# Shaping a nanobody against Halanaerobium CbiX

A binder that covers a mixed polar and nonpolar surface faces a chemical problem: it must shield greasy side chains from water while supplying partners for the polar groups it buries. This site on the CbiX protein from Halanaerobium posed that problem, with aromatic, aliphatic, amide and charged residues spread over helices, loops and a strand. The binder was a 114-residue nanobody (VHH).

Target sequence: MGKALVIVCHGSKSKKSSQEIKSLLAKIKKINQNIAREKGEVPDDRTNKENYFEIAAAFLEFADPQLEKTVQSLYQNGIKNLDILPLFIFAGYHLCQDLPQRLEKLEVELTGLNYKILNHPAHYDDFASYIFDKALSEISKT

Starting binder: QVQLVESGGGLVQAGGSLRLSCAASGSDISDDSMGWYRQAPGKQRELVAAINAAGETRYADSVKGRFTLSRDNAKNTVYLQMNSLKPEDTAVYYCNVLNDDTYWGQGTQVTVSS

Here is the predicted structure of the unmutated complex.
């Protein structure tokens, strides 16, 4: 049916945190939509731009939908190829144990499920530049 | 709260065509991925076609090449054009927001006679 991006968050009971996550997801979906529209305007784009058919959020704790619900729903709709984006700054228990173990269980239960766990944000060099540049920009406002 | 109303079903001979409509109200669906589902008697509801916000479409193998999903965001509506209909396409057809099971309408019956 197509490929989906699953953005995995730890989760929080905080309403403010929930709103920030929704806002971030909406921004990512818009970026994805713009890529899809540009591909439709340029046949046979050799730049190898990729977009996802669907983007979904998943939570490990404290919020819905939980990881299993999100993956099961995508699977039931025939979306069996998933990129898993762990939205954790640093590699800890959830990135190193919890998430991989829960996905392995789902893979056993859901015949034909294929997934790849993408790197978390702090793994990328661009993340360091991004947050530092934002800090520097606040100096010029003083 | 979104409300979804399916229409356009009916009785048709094998090889015939039907066009289903899914009209949304109460909320704008332009940024949502939408799906058409069907449920035959005694079977689970299955996704037959999906369209994302950018207009990209995906189809179940059983309907690929025969069904065409489109959207008209100005009318807050999605359409399923069903051509070369077969008796095995007989089912109640539903639309919904993809990966969201919060609301299911009454659906529209499609019956294909041989």
């Amino acid at each position: 049916m197509g490929k989906a991006l699953v953005i995995v968050c730890h989760g929080s009971k905080s309403k403010k945190s929930s709103q920030e996550i929704k806002s971030l997801l909406a921004k990512i979906k818009k970026i994805n939509q713009n890529i899809a529209r540009e591909k439709g305007e340029v046949p046979d784009d050799r730049t190898n731009k990729e977009n996802y058919f669907e983007i979904a959020a998943a939570f490990l704790e404290f919020a819905d939908p939980q990881l299993e619900k999100t993956v099961q729903s995508l699977y039931q709709n025939g979306i069996k190829n998933l990129d898993i984006l762990p939205l954790f700054i640093f590699a800890g228990y959830h990135l190193c144990q919890d998430l991989p173990q829960r996905l392995e269980k789902l893979e056993v239960e859901l015949t034909g499920l294929n997934y790849k766990i993408l790197n978390h944000p702090a793994h990328y060099d661009d993340f360091a530049s991004y947050i530092f540049d934002k800090a520097l920009s606040e100096i010029s406002k003083t | 709260q979104v409300q979804l109303v399916e229409s356009g079903g009916g009785l048709v001979q094998a090889g015939g065509s039907l066009r289903l409509s899914c009209a949304a109200s109460g909320s704008d669906i332009s940024d949502d991925s939408m799906g058409w589902y069907r449920q035959a008697p005694g079977k689970q509801r299955e996704l037959v076609a999906a369209i994302n916000a950018a207009g990209e479409t995906r189809y179940a193998d059983s309907v690929k090449g025969r069904f065409t999903l489109s959207r008209d965001n100005a009318k807050n509506t999605v359409y399923l054009q069903m051509n070369s209909l077969k008796p095995e396409d007989t089912a109640v057809y539903y639309c919904n927001v993809l990966n969201d099971d919060t609301y299911w309408g009454q659906g529209t019956q499609v019956t294909v006679s041989s």

Every structure and binding effect described here was computed, not measured. Numbering runs sequentially along each chain and follows no antibody scheme.

At the start, binder A50, N52, E56 and R58 in CDR2 surrounded target F53, and S33 in CDR1 hydrogen-bonded to target E54. Framework residues Y37 and L47 joined CDR3 residues L98 and N99 at target N77, while binder D101 formed a salt bridge with target K69. Each step introduced substitutions into the best design so far, called the incumbent.

## 1. S33N

Engagement of the target by the S33N variant was predicted to wane. The binder's serine hydroxyl had hydrogen-bonded to target E54, but the asparagine variant could not be placed reliably on the target. An amide can also donate a hydrogen bond, so the cause remained unclear. The starting design stayed the incumbent.

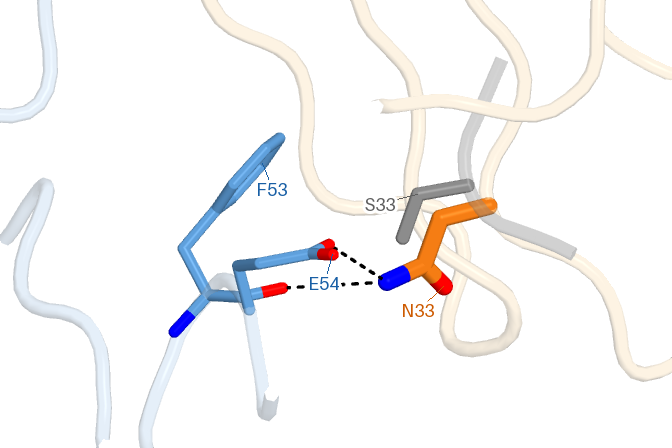
Binder S33N beside target F53 and E54, with the old side chain gray, the new one orange and target residues blue. Throughout, dashed lines are the polar contacts of just the one model drawn; the description keeps to bonds found in a majority of the models.

## 2. A53P/R58M/L98W

Carrying A53P/R58M/L98W, the binder was predicted to bind better than the incumbent. In CDR3, leucine had rested on target N77, whereas tryptophan spanned F53, E54, L74, N77 and I79. In CDR2, M58 gave up arginine's contacts with target M1, including a backbone hydrogen bond, but kept F53 and added G2, G78 and I79. Proline, like alanine, lay against target Q33.

Broader nonpolar burial plausibly outweighed the loss of binder Y37's contacts with target N77 and binder N99's bond to target E54. No single substitution could be credited, and all three were carried forward.

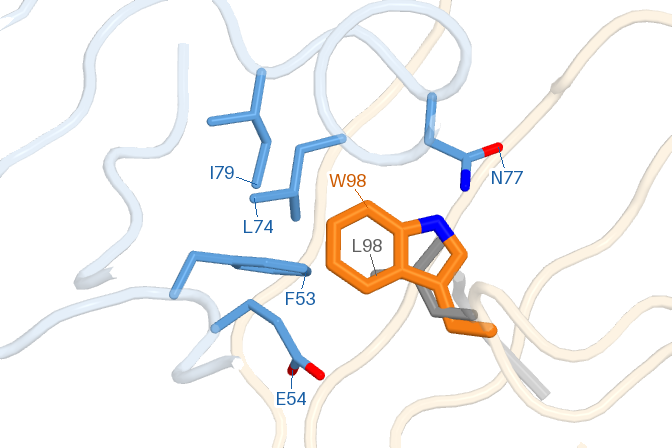
Binder L98W with target F53, E54, L74, N77 and I79.

## 3. S33H/N99Y/D101S

In the S33H/N99Y/D101S variant, predicted recognition of the target was poorer. Binder H33 kept the hydrogen bond to target E54, added one to the F53 backbone and packed against both residues. In CDR3, Y99 traded asparagine's hydrogen bond to target N77 for packing on E54 and L74, and S101 lost the salt bridge to K69. Binder D31 also lost its salt bridge to target K30. The added contacts may not have repaid these polar losses, and the incumbent stayed.

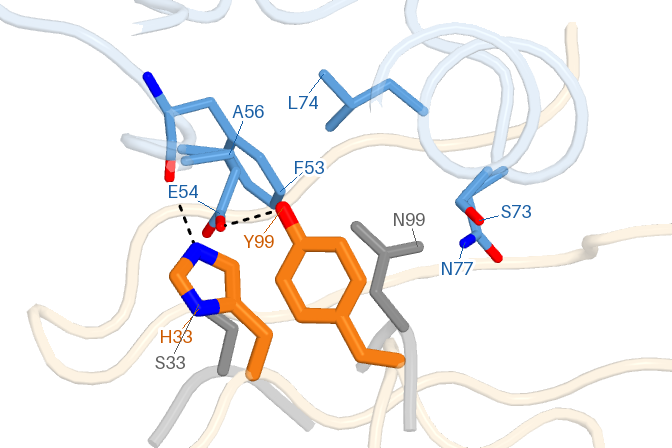
Binder N99Y and S33H with target F53, E54, A56, S73, L74 and N77.

## 4. S33A/I51V/P53I

Against the target, the S33A/I51V/P53I variant was predicted to perform worse than the incumbent, and it was dropped. Alanine lacks serine's hydroxyl, so the bond to target E54 disappeared. In CDR2, binder position 51 still only grazed target F53, and I53 met target Q33 as proline had. The missing hydrogen bond was a plausible cause, although the D31 salt bridge also went and no substitution was tested alone.

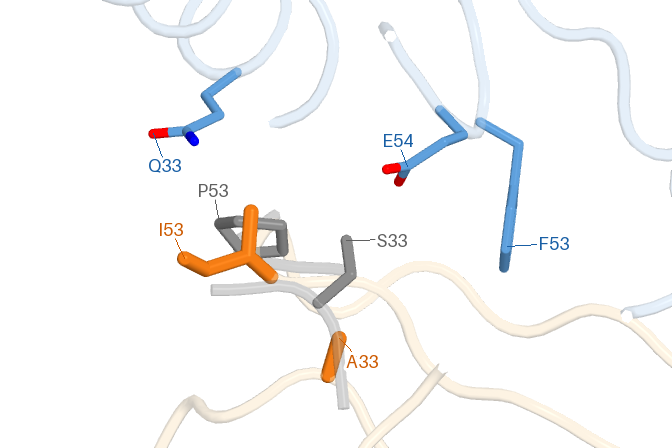
Binder P53I and S33A near target Q33, F53 and E54.

## 5. S33T

Of the two, the incumbent and the S33T variant, neither was clearly the better predicted binder. Threonine preserved the hydrogen bond to target E54 and added packing against F53. Keeping a hydroxyl on a short side chain apparently sufficed, with no evident benefit from the extra methyl group. Serine was retained.

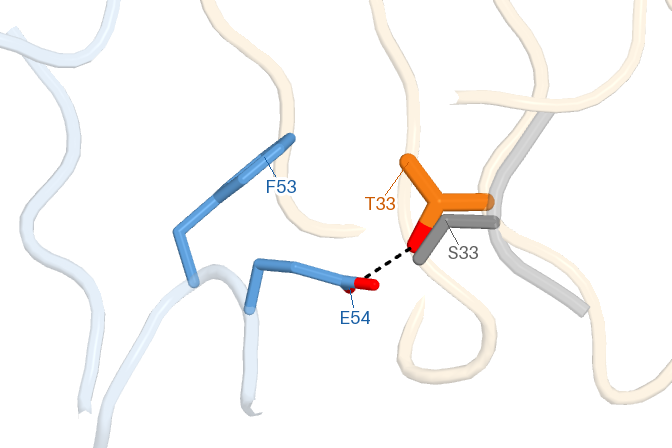
Binder S33T beside target F53 and E54.

## 6. P53G/A54G/W98L

Engagement of the target by the P53G/A54G/W98L variant persisted essentially unchanged in the prediction. Binder L98 kept target E54 and N77 but lost tryptophan's reach to F53, L74 and I79. In CDR2, G53 exchanged packing on target Q33 for a backbone hydrogen bond to R37, while position 54 stayed peripheral. Binder Y37 regained a bond to target N77.

These polar gains may have offset the smaller side chain, or tryptophan may have mattered less than its footprint suggested. The incumbent was kept.

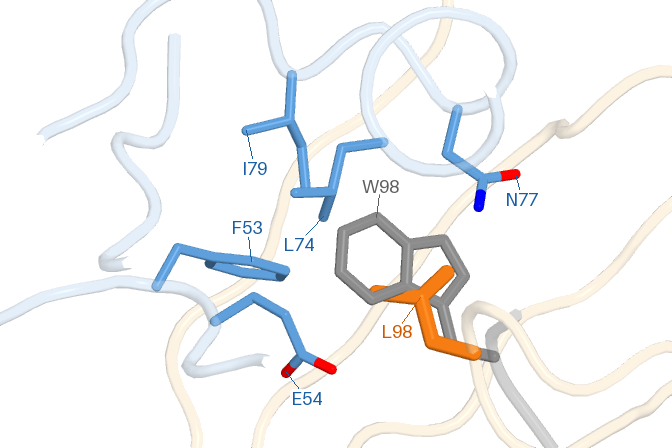
Binder W98L with target F53, E54, L74, N77 and I79.

## 7. D32Y

Carrying D32Y, the binder was expected to bind much like the incumbent. Neither aspartate nor tyrosine at this CDR1 position held a lasting contact with the target, which probably explained the tolerance. Elsewhere, binder Y37 gained a hydrogen bond to the target N77 backbone, binder L47 shifted from N77 to G78, and the D31 salt bridge was lost. The substitution was not adopted.

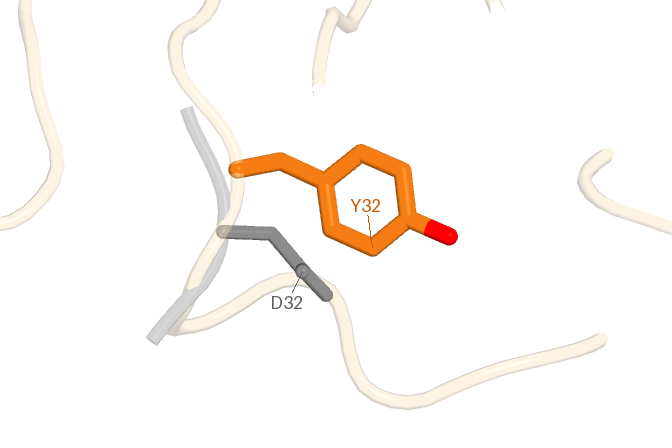
Binder D32Y, with no target residue close enough to be drawn.

## 8. D31L/S33N/D101N

In the D31L/S33N/D101N variant, modelled recognition of the target was intact, and the incumbent stayed. Binder L31 and N101 lost the salt bridges to target K30 and K69, suggesting that these pairs were dispensable here, as solvent-exposed salt bridges often are. Binder N33 hydrogen-bonded to target E54. The substitution that had lowered predicted binding in step 1 was thus accommodated among different neighbours.

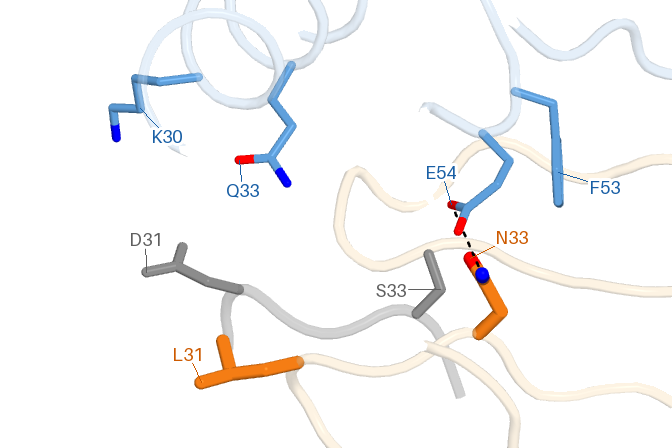
Binder S33N and D31L near target K30, Q33, F53 and E54.

## 9. T57V

Against the target, the T57V variant was predicted to perform better than the incumbent, and it took over. Valine replaced threonine's hydroxyl with a methyl group, yet both CDR2 residues only brushed target F53. Binder Y37 gained packing and a backbone hydrogen bond at target N77, binder E56 settled against target A36, and the D31 salt bridge was lost.

Similar shifts had appeared earlier without benefit, so the contacts did not explain the gain. Valine may have acted indirectly, by steadying the local strand.

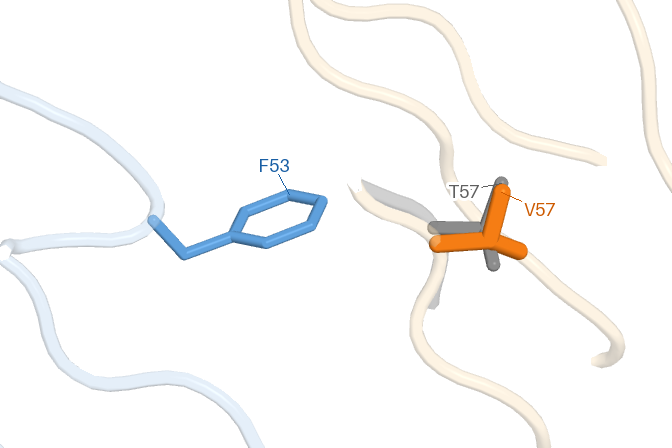
Binder T57V near target F53.

## 10. N52V/P53T/T102E

Of the two, the incumbent and the N52V/P53T/T102E variant, the better predicted binder was the incumbent, by a wide margin. No dependable binding arrangement emerged for the variant, which was discarded. Binder N52 had packed on target F53 and hydrogen-bonded to its backbone, a bond that valine's side chain cannot make. Binder P53 and T102 had made only glancing contact, so N52V was the likeliest cause, though it was not isolated.

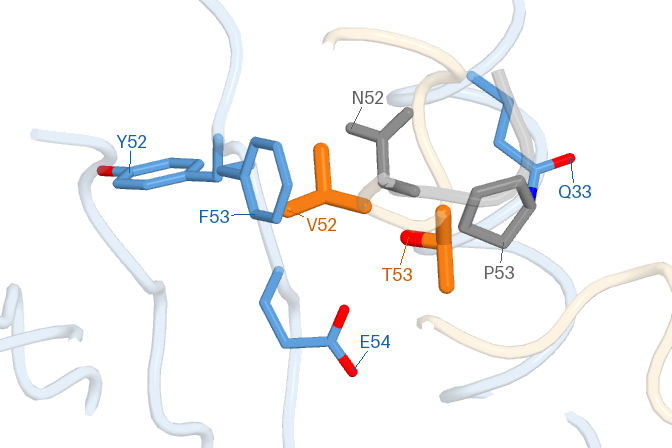
Binder P53T and N52V, laid onto the earlier design's pose, near target Q33, Y52, F53 and E54.

## 11. D101Q

Engagement of the target by the D101Q variant was computed to remain about the same. In this incumbent, binder D101 no longer held a steady contact with target K69, and glutamine found no partner either. As in step 8, the charge at this CDR3 position appeared unnecessary. Aspartate stayed.

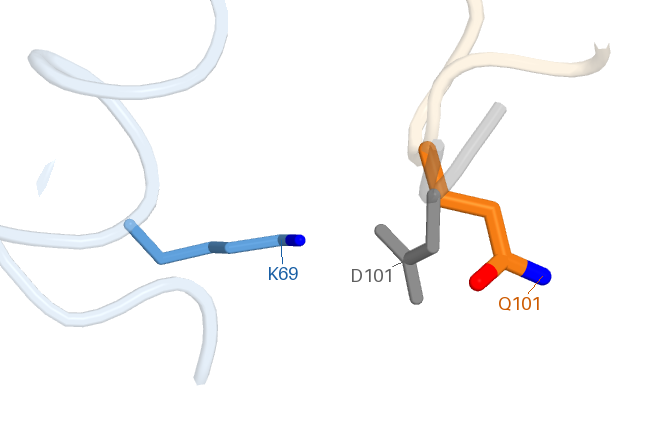
Binder D101Q near target K69.

## 12. I51L

Carrying I51L, the binder was predicted to bind worse than the incumbent. Both isomers lay at the fringe of target F53, so the contacts offered no explanation. This position usually points into a nanobody's core, where altered branching could have disturbed the support for CDR2. Isoleucine was retained.

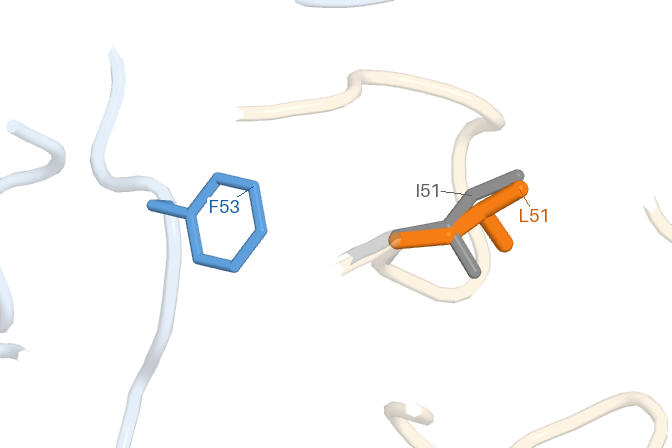
Binder I51L near target F53.

## 13. W98H

In the W98H variant, recognition of the target was predicted to be poorer. Histidine still packed against target E54 and N77 and now hydrogen-bonded to both, but it lost tryptophan's contacts with F53 and I79. Since leucine had been tolerated in step 6, albeit with other substitutions, polarity may have mattered more than size. Buried polar groups must shed water, a cost that new hydrogen bonds do not always repay. Tryptophan stayed.

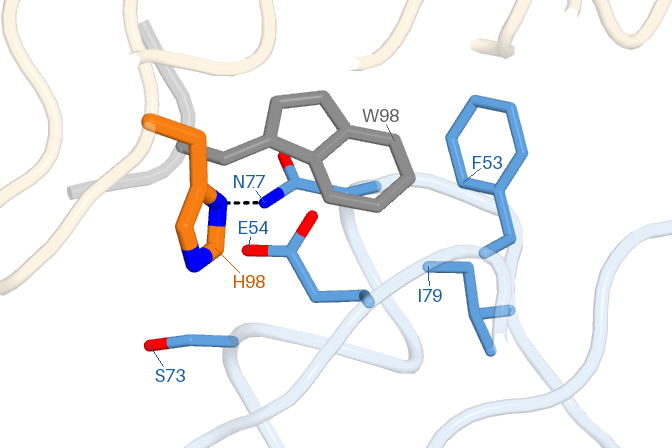
Binder W98H with target F53, E54, S73, N77 and I79.

## 14. S33M

Against the target, the S33M variant was expected to perform far worse than the incumbent, and it was set aside. Methionine gave up the hydrogen bond to target E54 and packed on F53, N77 and I79. Binder W98 lost those same residues and moved toward target A56 and S73. The long side chain apparently displaced its neighbour while depriving the carboxylate of a partner.

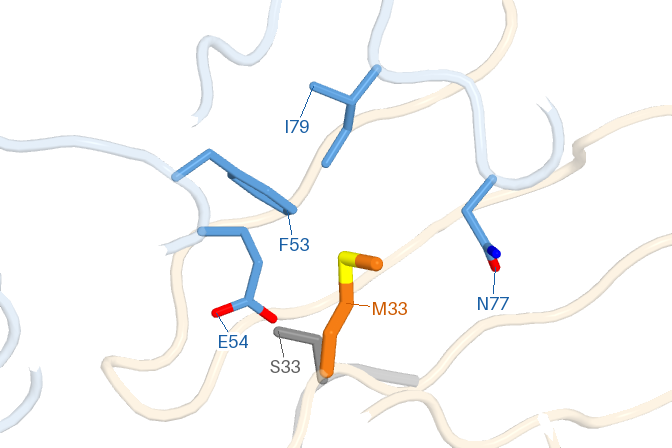
Binder S33M with target F53, E54, N77 and I79.

## 15. A50V

Of the two, the incumbent and the A50V variant, the incumbent was predicted to be much the better binder and was kept. Valine contacted target F53 as alanine had, but binder W98 lost its packing on that ring, and binder E56 left target A36. Despite some gains elsewhere, the added bulk probably crowded a space that already fitted the phenylalanine closely.

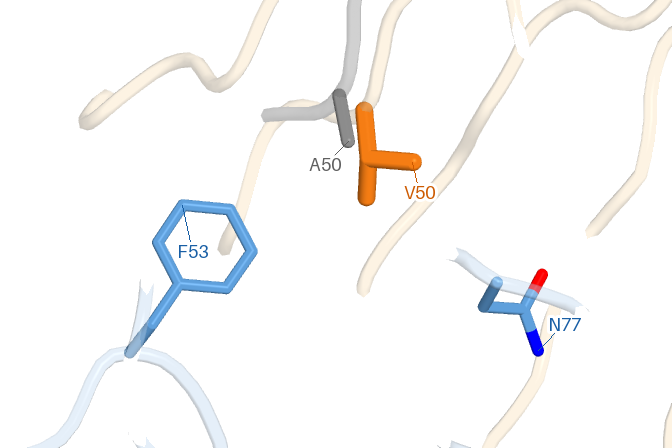
Binder A50V with target F53 and N77.

## 16. I51P/N52R/Y59E

Engagement of the target by the I51P/N52R/Y59E variant waned sharply in the prediction, and no credible complex was obtained. Binder I51 and Y59 had only skimmed target F53 and M1, respectively, whereas N52 had bonded to the F53 backbone. Arginine may have been too long for that role, and proline could have distorted the strand. Their effects could not be separated, and the incumbent remained.

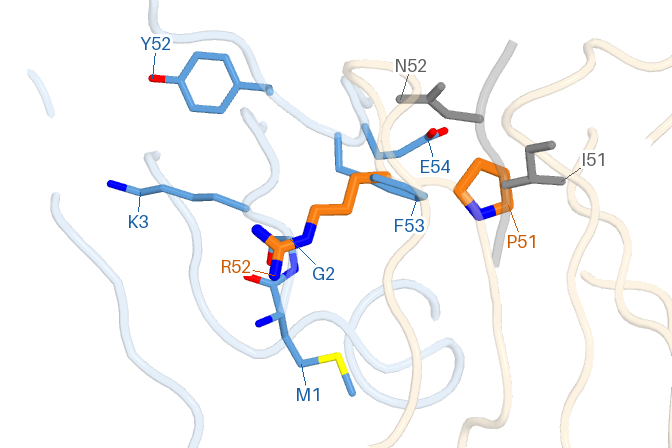
Binder N52R and I51P, laid onto the earlier design's pose, near target M1, G2, K3, Y52, F53 and E54.

## What the predictions favored

The best design came from step 9 and carried A53P/T57V/R58M/L98W. Its predicted binding was far better than the starting design's, with moderate confidence in the modelled interface.

Final binder: QVQLVESGGGLVQAGGSLRLSCAASGSDISDDSMGWYRQAPGKQRELVAAINPAGEVMYADSVKGRFTLSRDNAKNTVYLQMNSLKPEDTAVYYCNVWNDDTYWGQGTQVTVSS

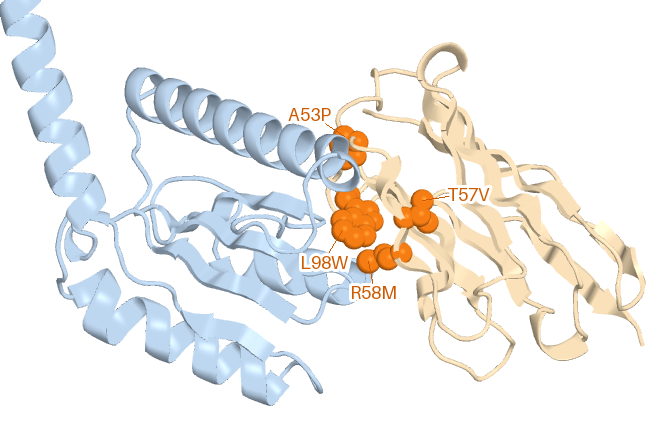
The whole final complex, with the target pale blue, the binder pale orange and side chains that differ from the start as orange spheres.

The predictions favored a close enclosure of target F53: a small alanine at binder position 50, asparagine at 52 to bond with the target backbone, and nonpolar side chains at 58 and 98, where methionine and tryptophan also reached target I79. Binder E56 added packing and a hydrogen bond to target N51. Target E54 was most consistently served by a small donor, serine or threonine, at binder position 33, while binder Y37 and N96 bonded to target N77. Isoleucine at binder position 51 and valine at 57 were preferred despite minimal contact, and the charges at 31, 32 and 101 appeared optional.

The predictions argued against extra bulk at binder position 50, methionine at 33, histidine at 98 and, less directly, replacing N52. Above all, they favored covering target F53 without crowding it or stripping the nearby polar groups of their partners.